Designing a nanobody against acylphosphatase

This site on a Chloroflexota acylphosphatase mixes hydrophobic side chains with charges of both signs. A binder must cover the former while leaving the latter either paired or in contact with water. All structures and binding effects described here are computed, not measured.

Target sequence: MKTVELTVRGRVQGVGFRIFVAMTADRLKISGWVKNLPDGSVQIRATAPRLVIDELITAIGVGPRGSRVEQVETRKQKTPGNLPGGFEIRQGFAIAEFRDGGDG

Starting nanobody: QVQLVESGGALVQPGGSLRLSCAASGFTLGNVLMRWYRQAPGKEREWVAGIYTGDGTTSYEDSVKGRFTISRDDARNTVYLQMNSLKPEDTAVYYCAKTDVGDKVPDKRYWGQGTQVTVSS

Backbone model:
């Protein structure tokens, strides 16, 4: 089992990207979450076997219709002691004084 | 108040078919991720199928692909799982779930009570 943090940049908010990631992760049996970041990127935390993570990265590079993935950054993370059950879509940044421009 | 009620589970022979229903109340089907899960005795709950109602995109777990079909009926506010070519390994309690995708609330998953599917000779 490996845990990675992916940061996906491009036209990836407001295009159903978080839904696409969640549906892909369901099929691949990946534990983790996806959220929008205030800088316009999408952040993904994924725990799975390495080959399964590679499949996720490939699917992310394609993305849903209407998206354009320009960059995918991968960072290794320590696998948490208690894994989340399944894959979640999370809120982005908590409310500050601006509105989130993307929605799922 | 969001509520999901599964129905349609039964005892069937291998090779048979069933259609499960997930009747939704407290919200309308639109721009939500609806998922079916199943849990066999002594096993972890596993994802089976999903539909994003915003664009109709569907997804299936590999062992059910080609045999199961997820769909919706907006007039009845209901999601279906058509299960064909049933096998003993499909025996489980089947759960419907709604996943909200919103900017202002934490992720919240709503579950139904489940419906029992038994595939046995």
């Amino acid at each position: 089992m490996k845990t990675v943090e992916l940061t996906v940049r491009g036209r990836v908010q407001g295009v159903g990207f978080r839904i696409f990631v969640a549906m892909t992760a369901d099929r691949l049996k990946i534990s983790g979450w996806v959220k929008n970041l205030p800088d316009g990127s999408v952040q993904i935390r994924a725990t799975a076997p390495r080959l399964v993570i590679d499949e996720l990265i490939t699917a992310i590079g394609v993305g849903p219709r209407g998206s354009r993935v320009e960059q995918v950054e991968t960072r290794k993370q320590k696998t948490p002691g208690n894994l989340p059950g399944g894959f979640e879509i999370r809120q982005g940044f908590a409310i500050a004084e601006f509105r989130d421009g993307g929605d799922g | 108040q969001v509520q999901l009620v599964e129905s349609g589970g039964a005892l069937v022979q291998p090779g048979g078919s069933l259609r499960l229903s997930c009747a939704a109340s407290g919200f309308t089907l639109g721009n939500v991720l609806m998922r079916w899960y199943r849990q066999a005795p002594g096993k972890e709950r596993e994802w089976v199928a999903g539909i994003y109602t915003g664009d109709g995109t569907t997804s299936y777990e590999d062992s059910v692909k080609g045999r199961f079909t997820i769909s919706r009926d907006d007039a009845r506010n209901t999601v279906y799982l058509q299960m064909n070519s049933l096998k003993p390994e499909d025996t489980a309690v089947y759960y419907c779930a709604k996943t909200d995708v919103g900017d202002k609330v934490p992720d919240k998953r709503y579950w139904g009570q489940g419906t029992q599917v038994t595939v046995s000779s």

Numbering is sequential along each chain and follows no antibody scheme. Initially, binder L33 and T57 rest against target M23, while binder Y52 and V101 cover target I19. Binder R35, W47 and E61 meet the target's charged helical residues D26, R27 and K29. Each candidate is built on the incumbent, the best design so far, and its swaps carry forward only if it takes over.

Candidate 1. Under R35I, the interface is predicted to become far weaker. In CDR1, R35 forms a salt bridge with target D26 and a hydrogen bond to the backbone of target F87. Isoleucine can make neither, which probably explains why no reliable pose emerges.

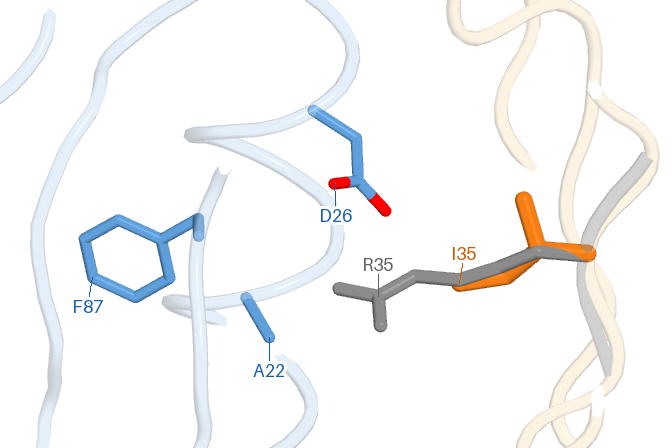
R35I overlaid on the incumbent's pose, with the old side chain gray, the new one orange, and target A22, D26 and F87 blue. Throughout, dashed lines are the polar contacts of just the one model drawn; some don't hold up in repeat predictions, and the text doesn't count them.

Candidate 2. The model suggests that I51W leaves affinity about where it was. Either side chain at this CDR2 position only grazes target M23. The pose shifts and binder G102 loses its backbone hydrogen bond to target Q91, at no evident net cost. The incumbent stays.

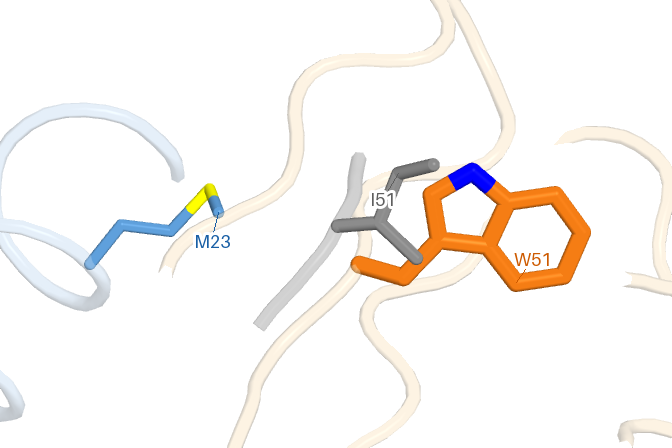
I51W beside target M23.

Candidate 3. With D107R, predicted binding goes down. In CDR3, D107 lies against target R90 and near the like charge of target E88. Arginine might trade one repulsion for another, but its placement is too uncertain to tell.

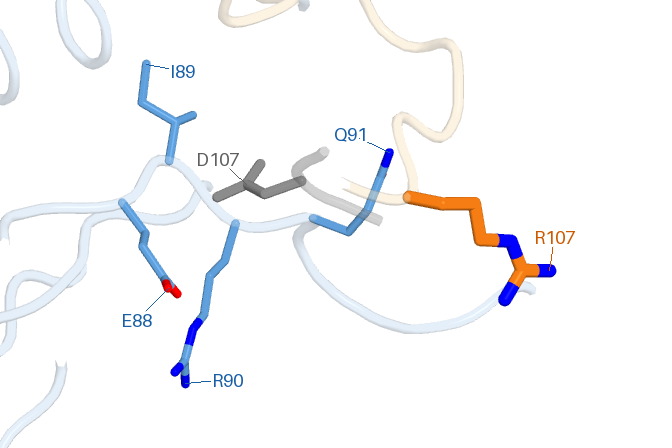
D107R overlaid on the incumbent's pose, near target E88 and R90.

Candidate 4. R35T is computed to reduce affinity greatly, and gives no dependable pose. Threonine is polar, but short and uncharged. Taken with isoleucine, it suggests that engaging target D26 and F87 depends on arginine's reach and charge.

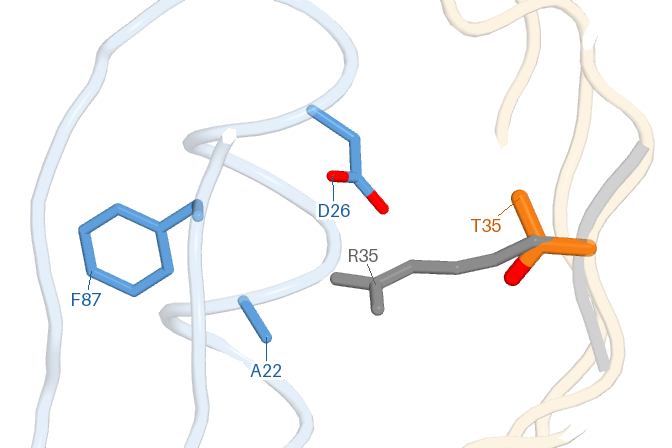
R35T overlaid on the incumbent's pose, near target D26 and F87.

Candidate 5. Under L33H+S59T+R109H, the modelled interface becomes far weaker and its geometry uncertain. Histidine brings polarity where leucine covered target M23. Binder S59 (CDR2) had only skimmed target M23 and R27, and binder R109 (CDR3) target F87 and E88. No single swap can be blamed.

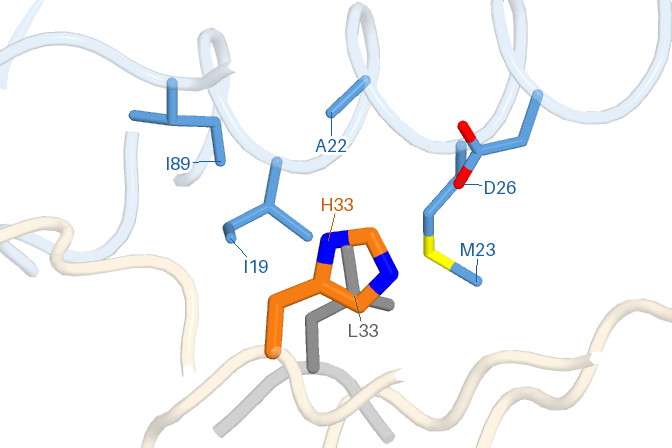
L33H among target I19, A22, M23 and D26.

Candidate 6. The model suggests that S59F+G102Y+D103R leaves affinity far lower, with no trustworthy pose. In CDR3, tyrosine may restrict the glycine backbone that bonds to target Q91, and arginine brings positive charge near target R18. Neither effect is separable from the added bulk at binder position 59.

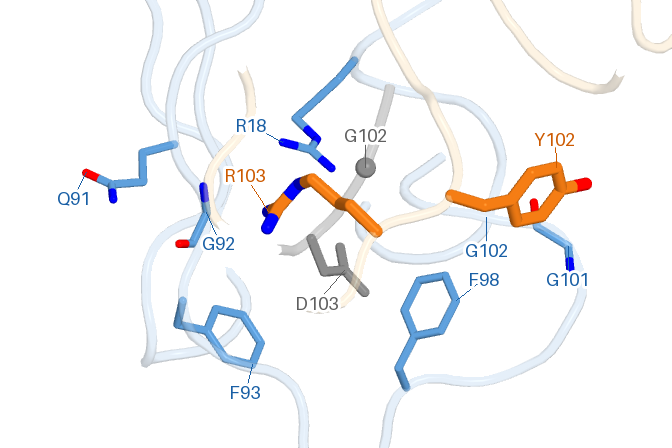
D103R and G102Y near target R18, Q91 and F93.

Candidate 7. With L33I, expected binding goes down and the pose is unresolved. Isoleucine is hydrophobic like leucine but branches closer to the backbone, so shape may matter against target M23.

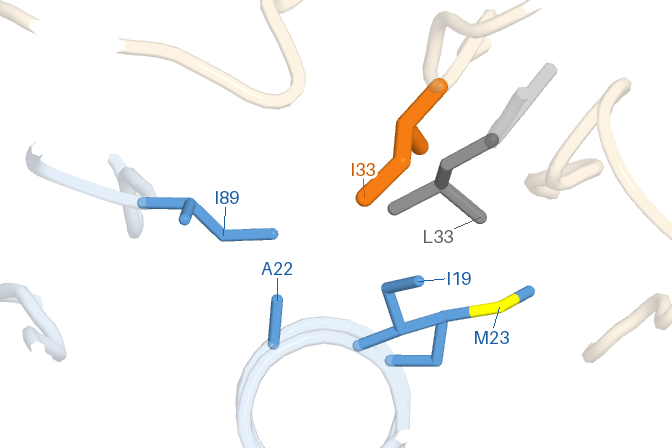
L33I beside target I19, A22 and M23.

Candidate 8. G50I+I51L+Y52V is predicted to reduce affinity sharply. These CDR2 swaps add bulk near target M23 and remove the ring covering target I19. Without a credible pose or separate variants, their contributions remain entangled.

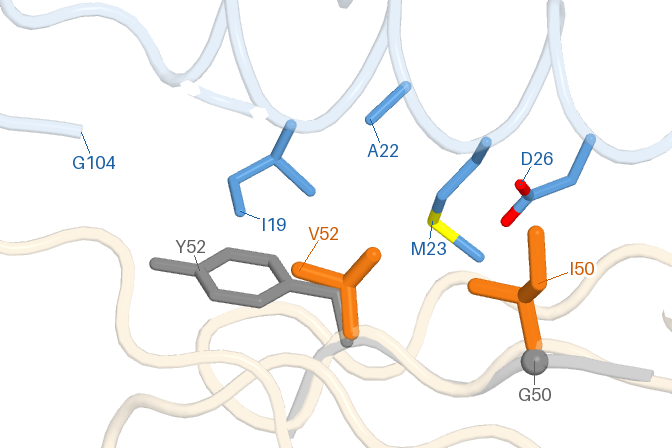
Y52V and G50I overlaid on the incumbent's pose, near target I19 and M23.

Candidate 9. Under Y52N, the interface is predicted to become stronger. Asparagine keeps the contact with target I19 and also meets target M23, which binder T57 releases. A smaller side chain may fit more easily against this helix. This candidate becomes the incumbent.

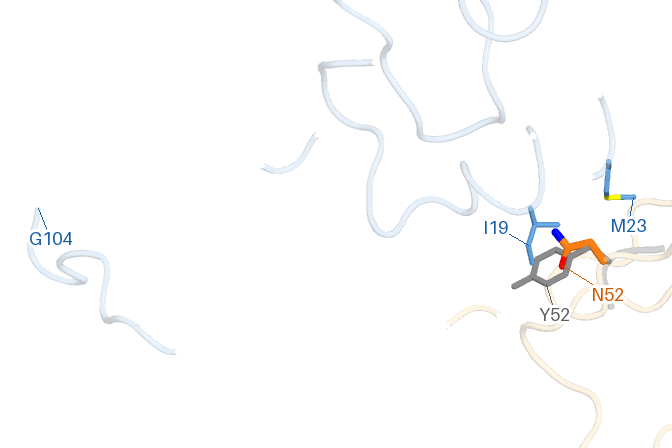
Y52N beside target I19 and M23.

Candidate 10. The model suggests that G102S leaves affinity essentially unchanged. In the new incumbent, G102 only brushes target R18 and Q91, and serine brushes R18 alone. Little is gained or lost, and glycine stays.

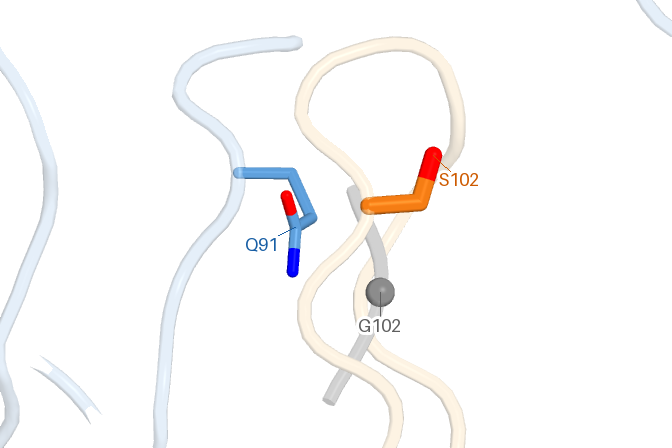
G102S beside target Q91.

Candidate 11. With L33Y, predicted binding stays about level. Leucine touches target I19 and M23; tyrosine also reaches target A22 and D26, hydrogen bonding to the latter. The pose shifts, however: binder T57 replaces N52 against target M23, and binder D103 loses a backbone hydrogen bond to target Q91. Gains and losses may cancel, and the swap is not kept.

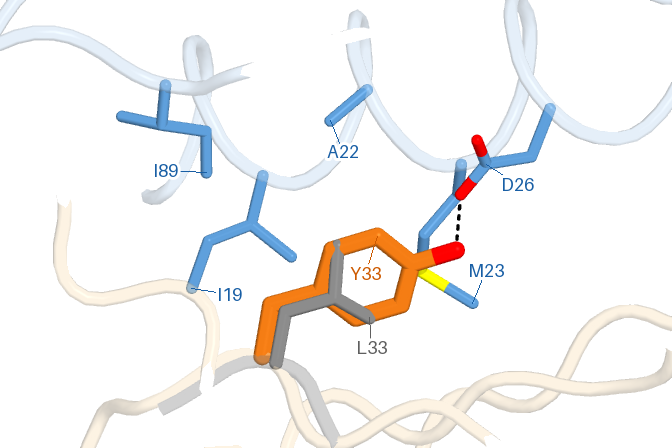
L33Y among target I19, A22, M23, D26 and I89.

Candidate 12. R109E is computed to be strongly affinity-reducing, with no settled pose. Binder R109 makes only glancing contact with target G85 and E88, so packing hardly explains the loss. Repulsion between the new glutamate and target E88 is plausible.

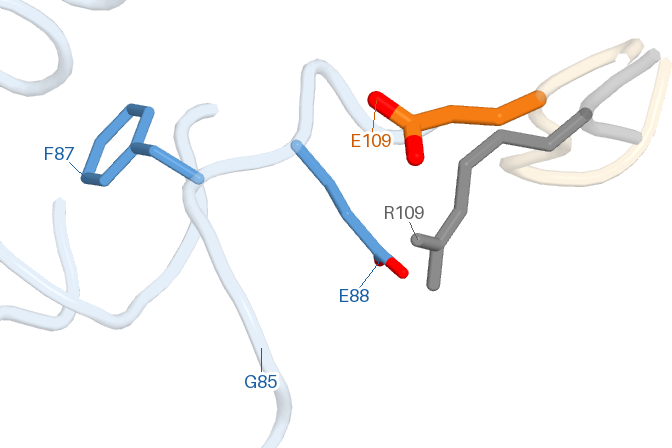
R109E overlaid on the incumbent's pose, near target G85, F87 and E88.

Candidate 13. Under G50L, the interface is expected to become far weaker, and the binder cannot be placed reliably. Glycine scarcely touches target M23, but there may be no room for a large side chain here. This would also fit candidate 8, which contains G50I.

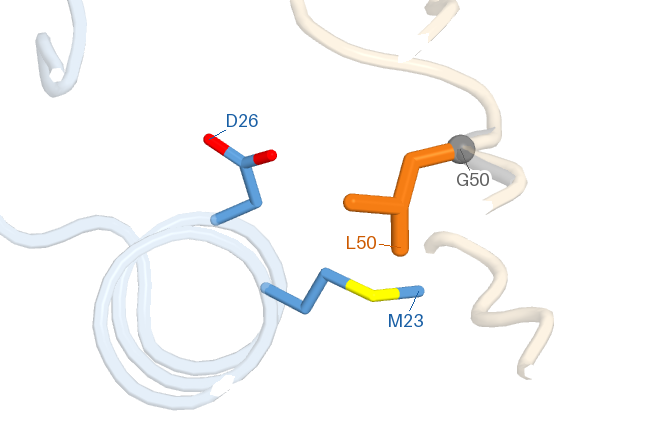
G50L overlaid on the incumbent's pose, near target M23 and D26.

Candidate 14. The model suggests that R35S+V101I+D103T leaves affinity far lower, without a convincing pose. The swaps remove the charges pairing binder R35 with target D26 and binder D103 with target R18, and enlarge the side chain against target I19 and I89. Earlier results make R35S a suspect, though it is not isolated here.

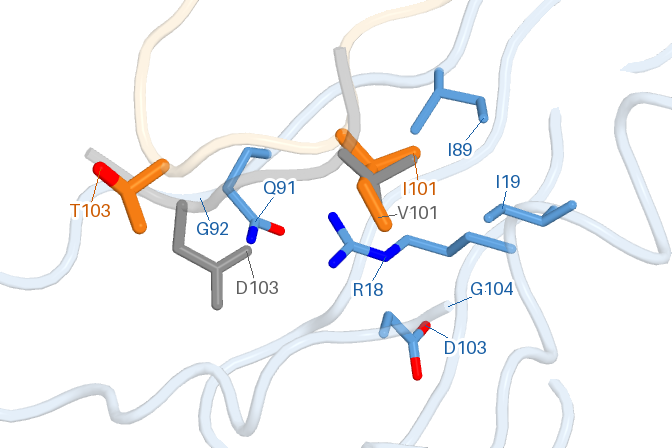
V101I and D103T near target R18, I19, I89 and Q91.

Candidate 15. With L33Y+S59D+D107N, predicted binding goes up greatly. Y33 adds contact with target A22 and a hydrogen bond to target D26. Where serine barely reached, D59 lies against target M23 and forms a salt bridge with target R27. Neutral N107 rests on target R90, whereas aspartate only skirted target I89 and Q91. Elsewhere, binder V101 gains a backbone hydrogen bond to target R18 and binder D103 meets target F93, although binder N52 leaves target M23 and binder K65 nears the like charge of target R27. Since L33Y alone is neutral, the gain seems to need one or both companion swaps. This candidate becomes the incumbent.

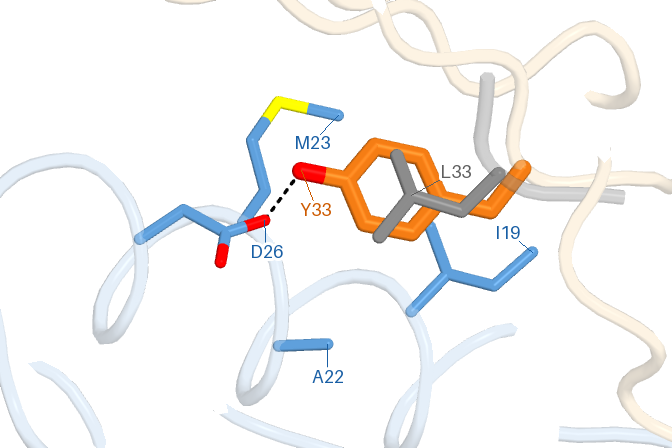
L33Y beside target I19, A22, M23 and D26.

Candidate 16. N52W+V101F+R109K is modelled as a large loss of affinity. W52 still meets target I19. F101 touches target R18, I19 and I89 but lacks valine's backbone hydrogen bond, while K109 loses arginine's faint contact with target F87 and E88. Binder T57 regains target M23, but binder D59 and D103 lose their packing against target M23 and F93, respectively. The larger rings may disturb neighboring contacts, though no swap is tested alone.

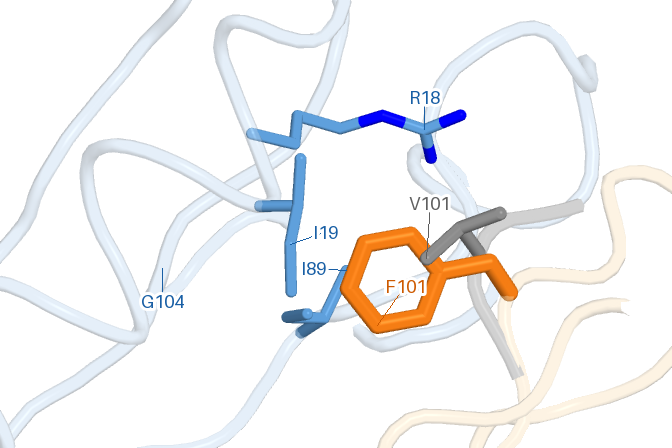
V101F beside target R18, I19 and I89.

Candidate 17. Under N52F+K104F+N107D, the computed interface becomes far weaker and the pose doubtful. A ring returns beside target I19, and an acid replaces the amide on target R90, near target E88. Binder K104, in CDR3, had no persistent target contact to lose. Bulk, charge or both could be responsible.

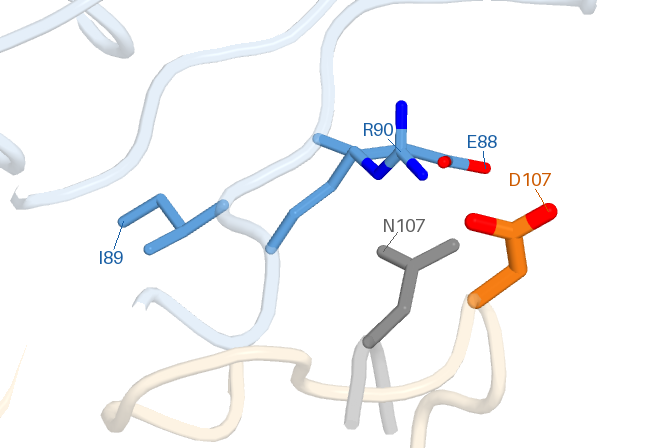
N107D overlaid on the incumbent's pose, near target E88, I89 and R90.

The best design overall is candidate 15, carrying L33Y+Y52N+S59D+D107N. It is predicted to bind far better than the start, with moderate confidence in the modelled interface.

Final sequence: QVQLVESGGALVQPGGSLRLSCAASGFTLGNVYMRWYRQAPGKEREWVAGINTGDGTTDYEDSVKGRFTISRDDARNTVYLQMNSLKPEDTAVYYCAKTDVGDKVPNKRYWGQGTQVTVSS

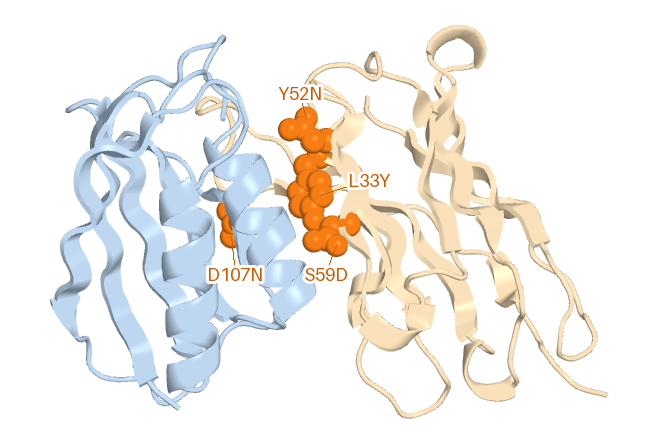
The final complex, with the target pale blue, the binder pale orange, and side chains that differ from the start as orange spheres.

The predictions favor a binder that covers target I19, A22 and M23 and pairs the surrounding charges. Arginine at binder position 35 has the clearest support, engaging target D26 and F87, while binder W47 also bonds to target D26. Acids at binder positions 59, 61 and 103 answer target R27, K29 and R18, respectively. Compact binder residues N52 and V101 cover target I19, and binder T99 meets target I89. A hydrogen-bonding aromatic at binder position 33, the acid at 59 and a neutral amide at 107 are favored as a set.

On the binder, the predictions disfavor short, uncharged residues at 35, bulk at 50, isoleucine at 33, arginine at 107 and glutamate at 109. Large rings at 52 and 101 also merit caution, although much of that evidence comes from combined swaps.